# Design review of a minibinder against RWD domain-containing protein 4

The target was RWD domain-containing protein 4 isoform X5.

Target sequence: MSANEDQEMELEALRSIYEGDESFRELSPVSFQYRIGENGDPKAFLIEISWTETYPQTPPIISMNAFFNNTISSAVKQSILAKLQEAVEVNLGTAMTYTLFEYAKDNKDQFMENHQPVNSTIPISSIISVETPNTAPSSKKKEKKEQLSKAQKRKLADKTVKQNWL

Starting binder sequence: SVLEEIRELARRARESIPRSPEEAREWHRRQQRGLKRLFRKAKRSRELLRELLRALRQIRRIGMFVKRQYGGEGKFEVEAEVERLLAAQ

A model of the two together, with the target as the first chain:
């Protein structure tokens, strides 16, 4: 099946799947956004996926450049994009856009574990010591798990990050 | 009402997208049973058949995606019958 036929089938599927879902937005027939998290959620973020001419045989462009994400640090964005690029690699050749949005949705808390929300009170321990491992043990455990995944697939995310400036 | 049941079937289908071949087979069976049941309730009403066809086409588009991802069947038995009944008008 040609890339155009694959894209037409996936577009119709996305429109059917996300009918009535206010988190989903079709920007064009080849570009889509999904808000992960509810309105007012301090861990909410927006993922934009744009199809290339030969998608899904080649990777889509994934971006977190939307203004909605302006309070999210570059390190957190890069970590999220690295994880999404790992999922892209195992899904090449398939209609992956729904799968990618659902992967992000299912893992929102893990993806955003190192994010510091606006108006968050800084713990007194963090003020005394900028980087003590004992101050945030839950965050450290999740960072360890994330680091293992990130280290294994970081090369793919670096390529995709450059392509995702839309 | 039958109309509300048709819309609820479509909503449940898109809210329960399967994530494995086993889930895909069960998803397809559920939609198939629901569509057959609603067809029997709707087949004497042109308005209900139109709504059923609309829901069917949405569910079938999802089914084709599910088939491409996990294999199996992506179409549903009653779609052709609904189309024929509406075209006979």
């Amino acid at each position: 099946m040609s890339a155009n036929e694959d894209q037409e089938m996936e577009l119709e599927a996305l429109r059917s799947i996300y009918e009535g879902d206010e988190s989903f937005r079709e920007l064009s027939p080849v570009s889509f956004q999904y808000r992960i998290g509810e309105n007012g959620d301090p861990k909410a973020f927006l993922i934009e996926i744009s199809w290339t001419e030969t998608y899904p045989q080649t990777p889509p462009i994934i971006s977190m450049n939307a203004f909605f994400n302006n309070t999210i640090s570059s390190a957190v964005k890069q970590s999220i994009l690295a994880k999404l690029q790992e999922a892209v690699e195992v899904n090449l050749g398939t209609a992956m856009t729904y799968t990618l949005f659902e992967y992000a949705k299912d893992n929102k808390d893990q993806f955003m574990e190192n994010h510091q929300p606006v108006n968050s009170t800084i713990p007194i321990s963090s003020i005394i010591s900028v980087e003590t491992p004992n101050t945030a043990p839950s965050s450290k455990k999740k960072e360890k798990k994330e680091q293992l995944s990130k280290a294994q697939k970081r090369k793919l995310a670096d390529k995709t990050v450059k392509q995702n400036w839309l | 009402s039958v109309l509300e049941e048709i819309r609820e079937l479509a909503r449940r289908a898109r809210e329960s997208i399967p994530r494995s071949p086993e889930e895909a087979r069960e998803w397809h069976r559920r939609q198939q049973r629901g569509l057959k049941r609603l067809f029997r309730k709707a087949k004497r009403s042109r308005e209900l058949l139109r709504e059923l066809l609309r829901a069917l086409r949405q569910i079938r588009r999802i089914g084709m995606f599910v088939k491409r991802q996990y294999g199996g069947e992506g179409k549903f038995e009653v779609e052709a019958e609904v189309e024929r009944l509406l075209a006979a008008q």

All structures and outcomes described here were computed, and none was measured.

1. The first candidate combined the binder replacements I17A and I62F, and it was predicted to bind far worse than the starting design. Binder I17, in a loop, had rested against target Y98, while I62 in helix 3 had lain against target S16 and I17. The candidate could not be placed reliably on the target. Alanine may have been too short to reach the tyrosine, or phenylalanine too bulky for its site. The starting sequence remained the working design.

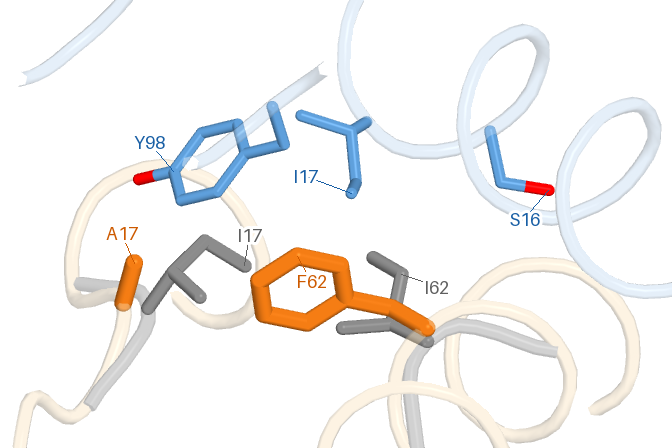
I62F and I17A are laid onto the earlier pose, with old side chains in gray, new ones in orange, and target S16, I17 and Y98 in blue. These views use one predicted model apiece and draw its polar contacts as dashes; only those that persist from model to model count as bonds in the text.

2. Under A42V, predicted binding to the target was essentially preserved. This helix 2 position made no lasting contact with the target as either alanine or valine. The larger, branched side chain seemed to be tolerated without adding anything, and the working design kept A42.

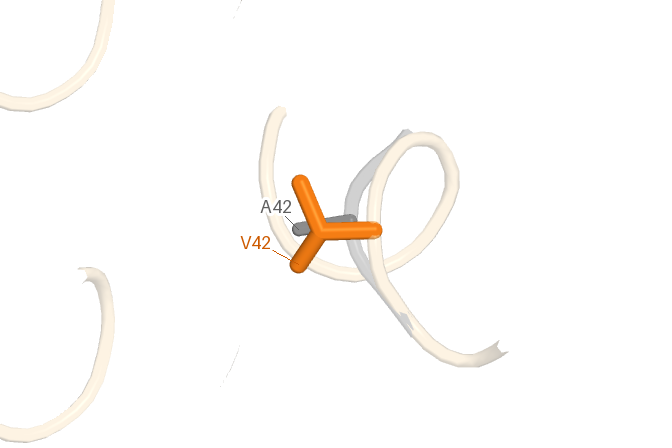
A42V is shown, with no target residue near enough to be drawn.

3. Modelled binding by the candidate with R14M and R68G trailed far behind that of the working design. R14 in helix 1 had touched target I17 and hydrogen-bonded to the backbone of target E19. R68 in helix 3 had formed a salt bridge with target D6 and leaned on target M9. No dependable pose emerged. Methionine lacks arginine's hydrogen-bond donors, and glycine removes the side chain while tending to loosen a helix, so either could have been responsible. Neither was kept.

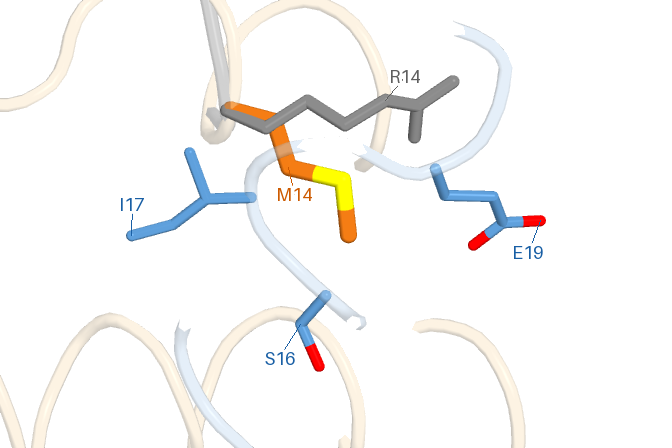
R14M is laid onto the earlier pose beside target S16, I17 and E19.

4. R14P with R61G was flagged for a large predicted loss of affinity. Besides R14, this candidate gave up the helix 3 arginine that had lain along target E12 and paired with its charge. Its position on the target was uncertain. Proline and glycine both tend to destabilize helices, so damage to the fold may have compounded the loss of the side chains. The working design was unchanged.

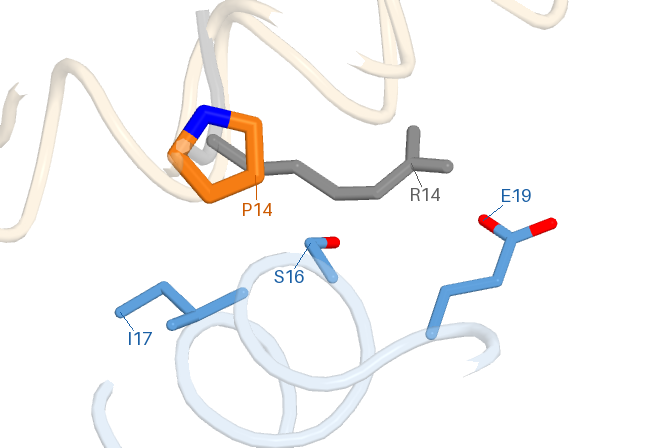
R14P is superimposed on the earlier pose, near target S16, I17 and E19.

5. The F65L candidate was predicted to bind the target far worse than the working design. F65, in helix 3, had nestled among target A13, I17, A95 and Y98, a largely nonpolar patch. With leucine there, no convincing complex was found. Since this was the only replacement, hydrophobic character alone appeared insufficient, and the patch probably needed the reach and broad face of an aromatic ring. F65 stayed.

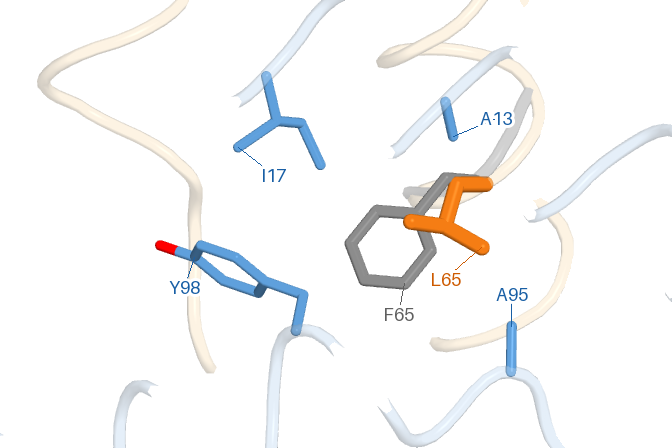
F65L is laid onto the earlier pose among target A13, I17, A95 and Y98.

6. Under F65V, computed binding was severely impaired, and again the pose was unreliable. Valine is shorter than leucine and less comfortable in a helix, so it was unlikely to span the surface between target A13 and Y98 as phenylalanine had. The result strengthened the case for a large ring here, and the replacement was dropped.

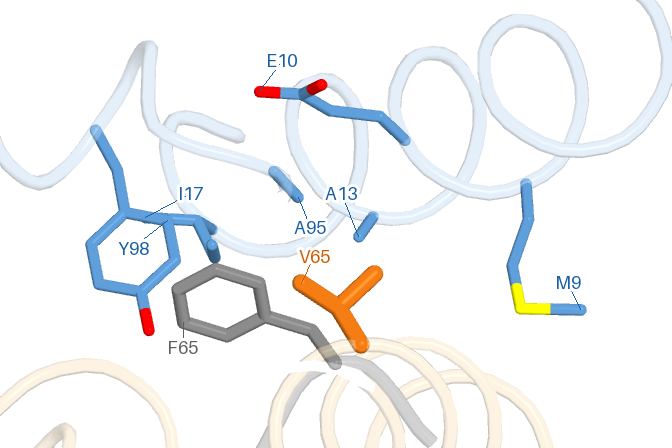
F65V is shown with target M9, E10, A13, I17, A95 and Y98.

7. Predicted binding by the candidate carrying S16T, F65W and R68M trailed that of the working design. The binder shifted, and W65 lay against target A13 and Y98 while hydrogen-bonding to the backbone of target A95, without phenylalanine's contact with target I17. M68 still touched target M9 but could not form the salt bridge to target D6. Binder position 16, in a loop, had no stable contact before or after. The lost charge pair was a plausible cause, though it was not tested alone, and the candidate was set aside.

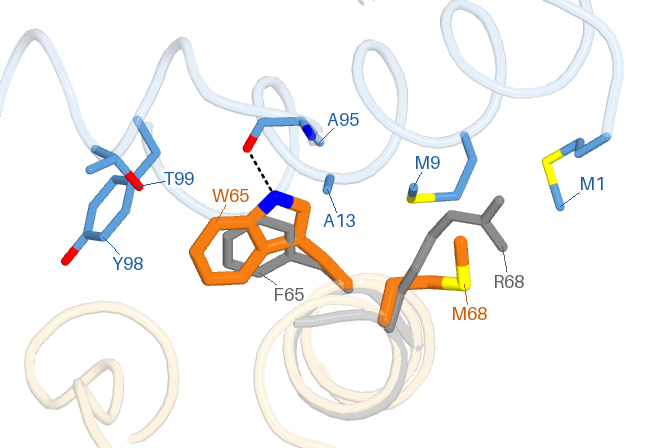
F65W and R68M are shown with the old binder laid onto the new pose, beside target M1, M9, A13, A95, Y98 and T99.

8. R61K with R68V drew a flag for a steep fall in predicted affinity. These helix 3 arginines had paired with target E12 and D6, respectively, and without them the binder had no well-defined placement. Lysine retained the charge at position 61, though with fewer ways to hydrogen-bond, whereas valine lost both charge and reach at 68. Valine looked the harsher change, but their effects could not be separated. Both arginines stayed.

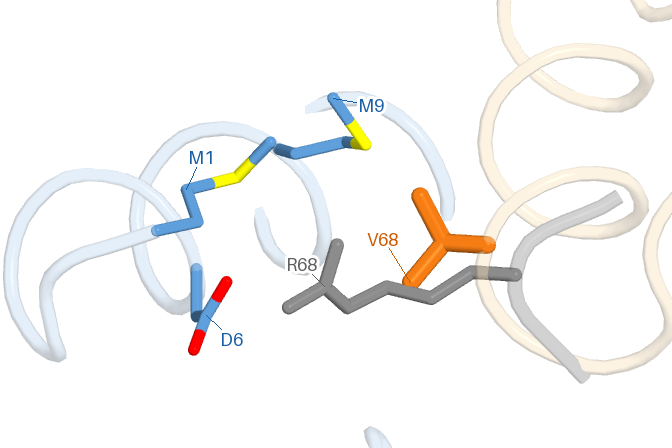
R68V is shown alongside target M1, D6 and M9.

9. The candidate with S16T, F65W and G74P was predicted to bind better than the working design. W65 again met target A13 and Y98 and hydrogen-bonded to the backbone of target A95, which tryptophan's ring NH allows and phenylalanine's ring cannot. Binder loop positions 16 and 74 made no persistent target contact in either form. Candidate 7 had shared S16T and F65W, so the difference presumably came from retaining R68, from proline stiffening its loop, or from both. Tryptophan could not be credited alone, and all three replacements entered the working design.

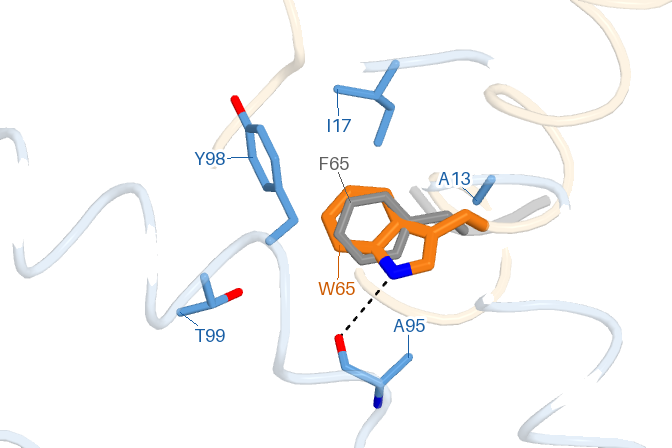
F65W is shown among target A13, I17, A95, Y98 and T99.

10. Under R14N, R19H and R61I together, modelled binding was greatly impaired. In the working design, R14 had rested on target I17, the loop residue R19 had formed salt bridges with target E102 and D106, and R61 had paired with target E12. The candidate gave no trustworthy pose. All the new side chains were shorter and largely or wholly uncharged, which probably made them a poor match for this acidic surface. None was carried forward.

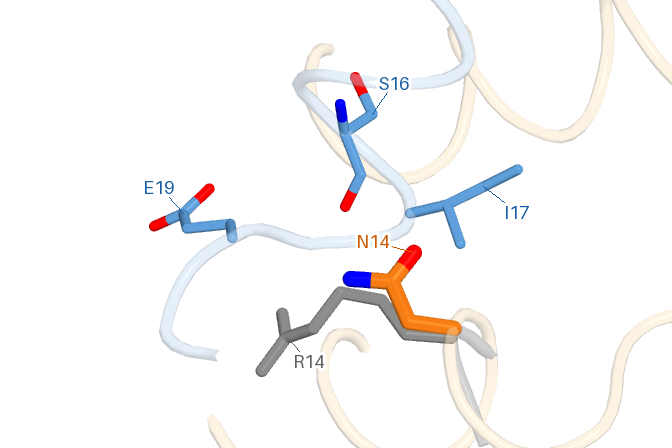
R14N is overlaid on the earlier pose next to target S16, I17 and E19.

11. Predicted binding by the candidate with H28M and Q32N surpassed that of the working design. Both positions lay in helix 2, and neither engaged the target consistently before or after, so their contacts did not explain the gain. The binder did settle into a different pose, perhaps because altered packing within it changed how the binding face was presented. Both replacements joined the working design.

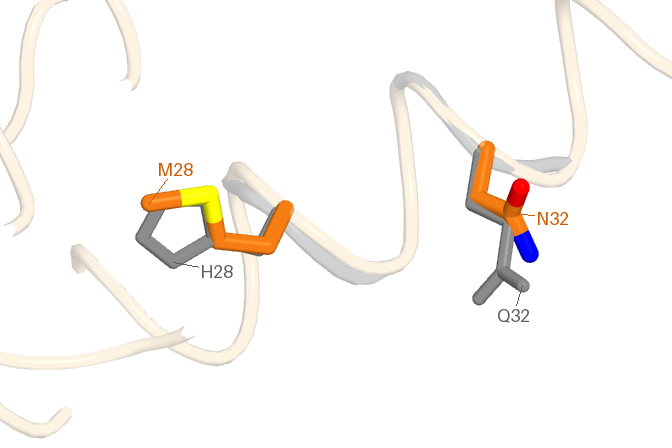
H28M and Q32N are shown with the old binder laid onto the new pose and no target residue close enough to draw.

12. L56A was flagged for a predicted gain in affinity. Although it belonged to helix 3, which carried much of the interface, position 56 had no regular contact with the target as leucine or alanine. The pose moved again, and the benefit was presumably indirect. A small residue that favors helices may have let helix 3 seat differently against the rest of the binder. A56 was adopted.

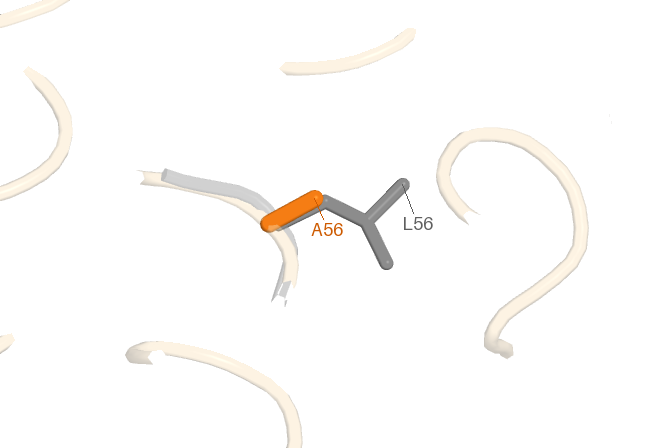
L56A is shown, with no target residue within drawing distance.

13. The N32Q candidate, which restored the original glutamine, was predicted to bind about as well as the working design. Neither amide side chain held a contact with the target. Elsewhere, binder M64 lost touch with target M9 at no evident cost. This suggested that H28M had mattered more than Q32N in candidate 11, although L56A had since changed the background. The working design kept N32.

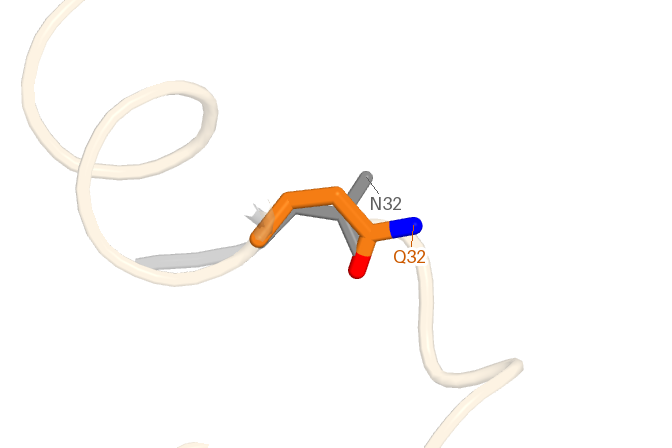
N32Q is shown, with no target residue close enough to appear.

14. Under I17K and W65F, computed binding was sharply impaired. Binder I17 and W65 had both pressed against target Y98, with W65 also meeting target A13 and the backbone of target A95. No reliable arrangement was found for the candidate. Phenylalanine gave up the hydrogen-bond donor but had supported a defined pose in the starting design, so suspicion fell more on the charged lysine replacing a nonpolar contact. That inference was not tested separately, and neither replacement was kept.

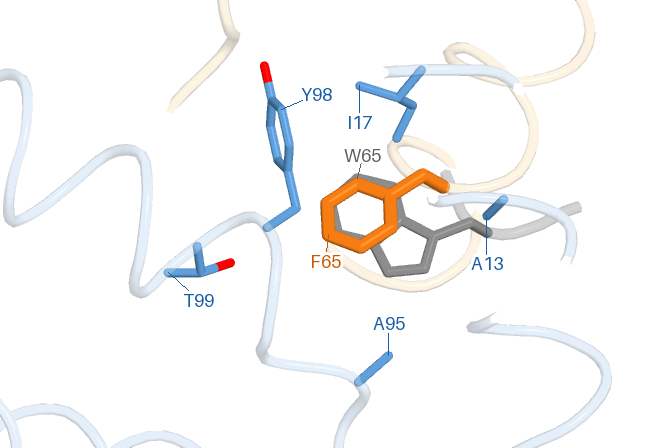
W65F is shown with target A13, I17, A95, Y98 and T99.

15. Modelled binding by the candidate with R14I, R54Y and I62V fell far short of that of the working design. R14 and I62 had both touched target I17, I62 had also met target S16, and R54 in helix 3 had formed a salt bridge with target E19. The candidate's pose was unresolved. Tyrosine could not supply that charge pair, and the shorter side chains at 14 and 62 may have left target I17 poorly covered. The working design stood.

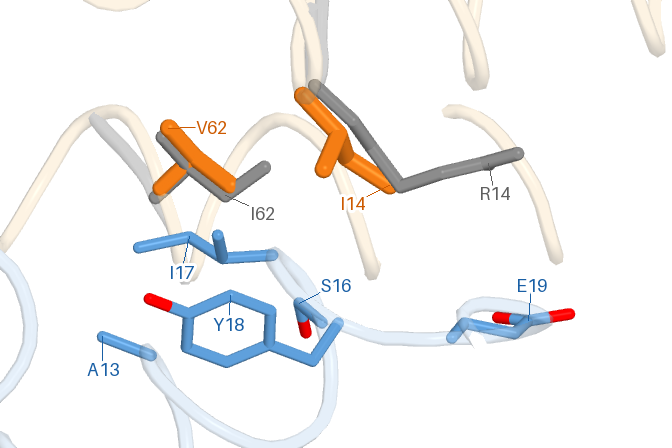
R14I and I62V are laid onto the earlier pose beside target A13, S16, I17, Y18 and E19.

The best design overall was candidate 12, which carried S16T, H28M, Q32N, L56A, F65W and G74P. It was predicted to bind far better than the starting design, and its interface was modelled with confidence.

Final binder sequence: SVLEEIRELARRARETIPRSPEEAREWMRRQNRGLKRLFRKAKRSRELLRELLRAARQIRRIGMWVKRQYGGEPKFEVEAEVERLLAAQ

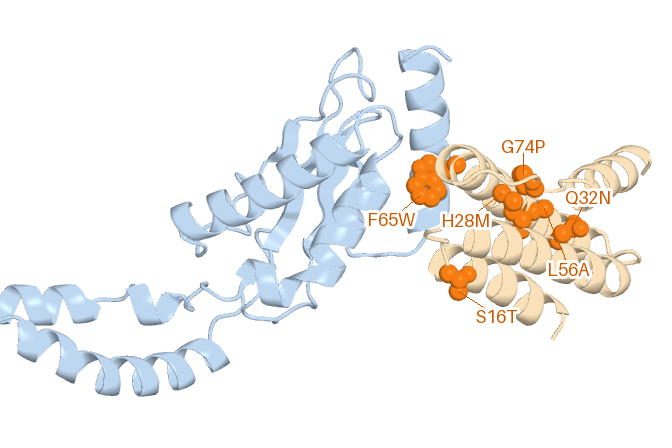
The whole final complex is shown with the target in pale blue, the binder in pale orange, and side chains that differ from the start as orange spheres.

The predictions favored a large aromatic side chain at binder position 65, with tryptophan in the final design covering target A13 and Y98 and hydrogen-bonding to the backbone of target A95. Nonpolar support came from binder I17 against target Y98 and binder I62 against target S16 and I17. Binder R14 also reached target I17, while the contact between binder M64 and target M9 appeared dispensable.

Around that center, the predictions favored long, positively charged side chains facing the target's acidic residues. Binder R19 paired with target E102 and D106, R54 with target E19, and R68 with target D6 while also touching target M1 and M9. Binder R61 lay against target E12, though without its initial salt bridge. Among the neutral polar residues, binder Q58 met target S16 and hydrogen-bonded to target E19, and binder Q69 bonded to the backbone of target A95. Neither glutamine was varied.

The clearest thing to avoid was a smaller aliphatic residue at position 65, where leucine and valine each caused a large predicted loss on their own. Every candidate that replaced an interface arginine or isoleucine also fared worse, although those replacements always came in combination. The predictions therefore favored keeping the aromatic center, its isoleucines and the surrounding arginines, while seeking further gains at positions outside the contact surface, such as binder 28 and 56.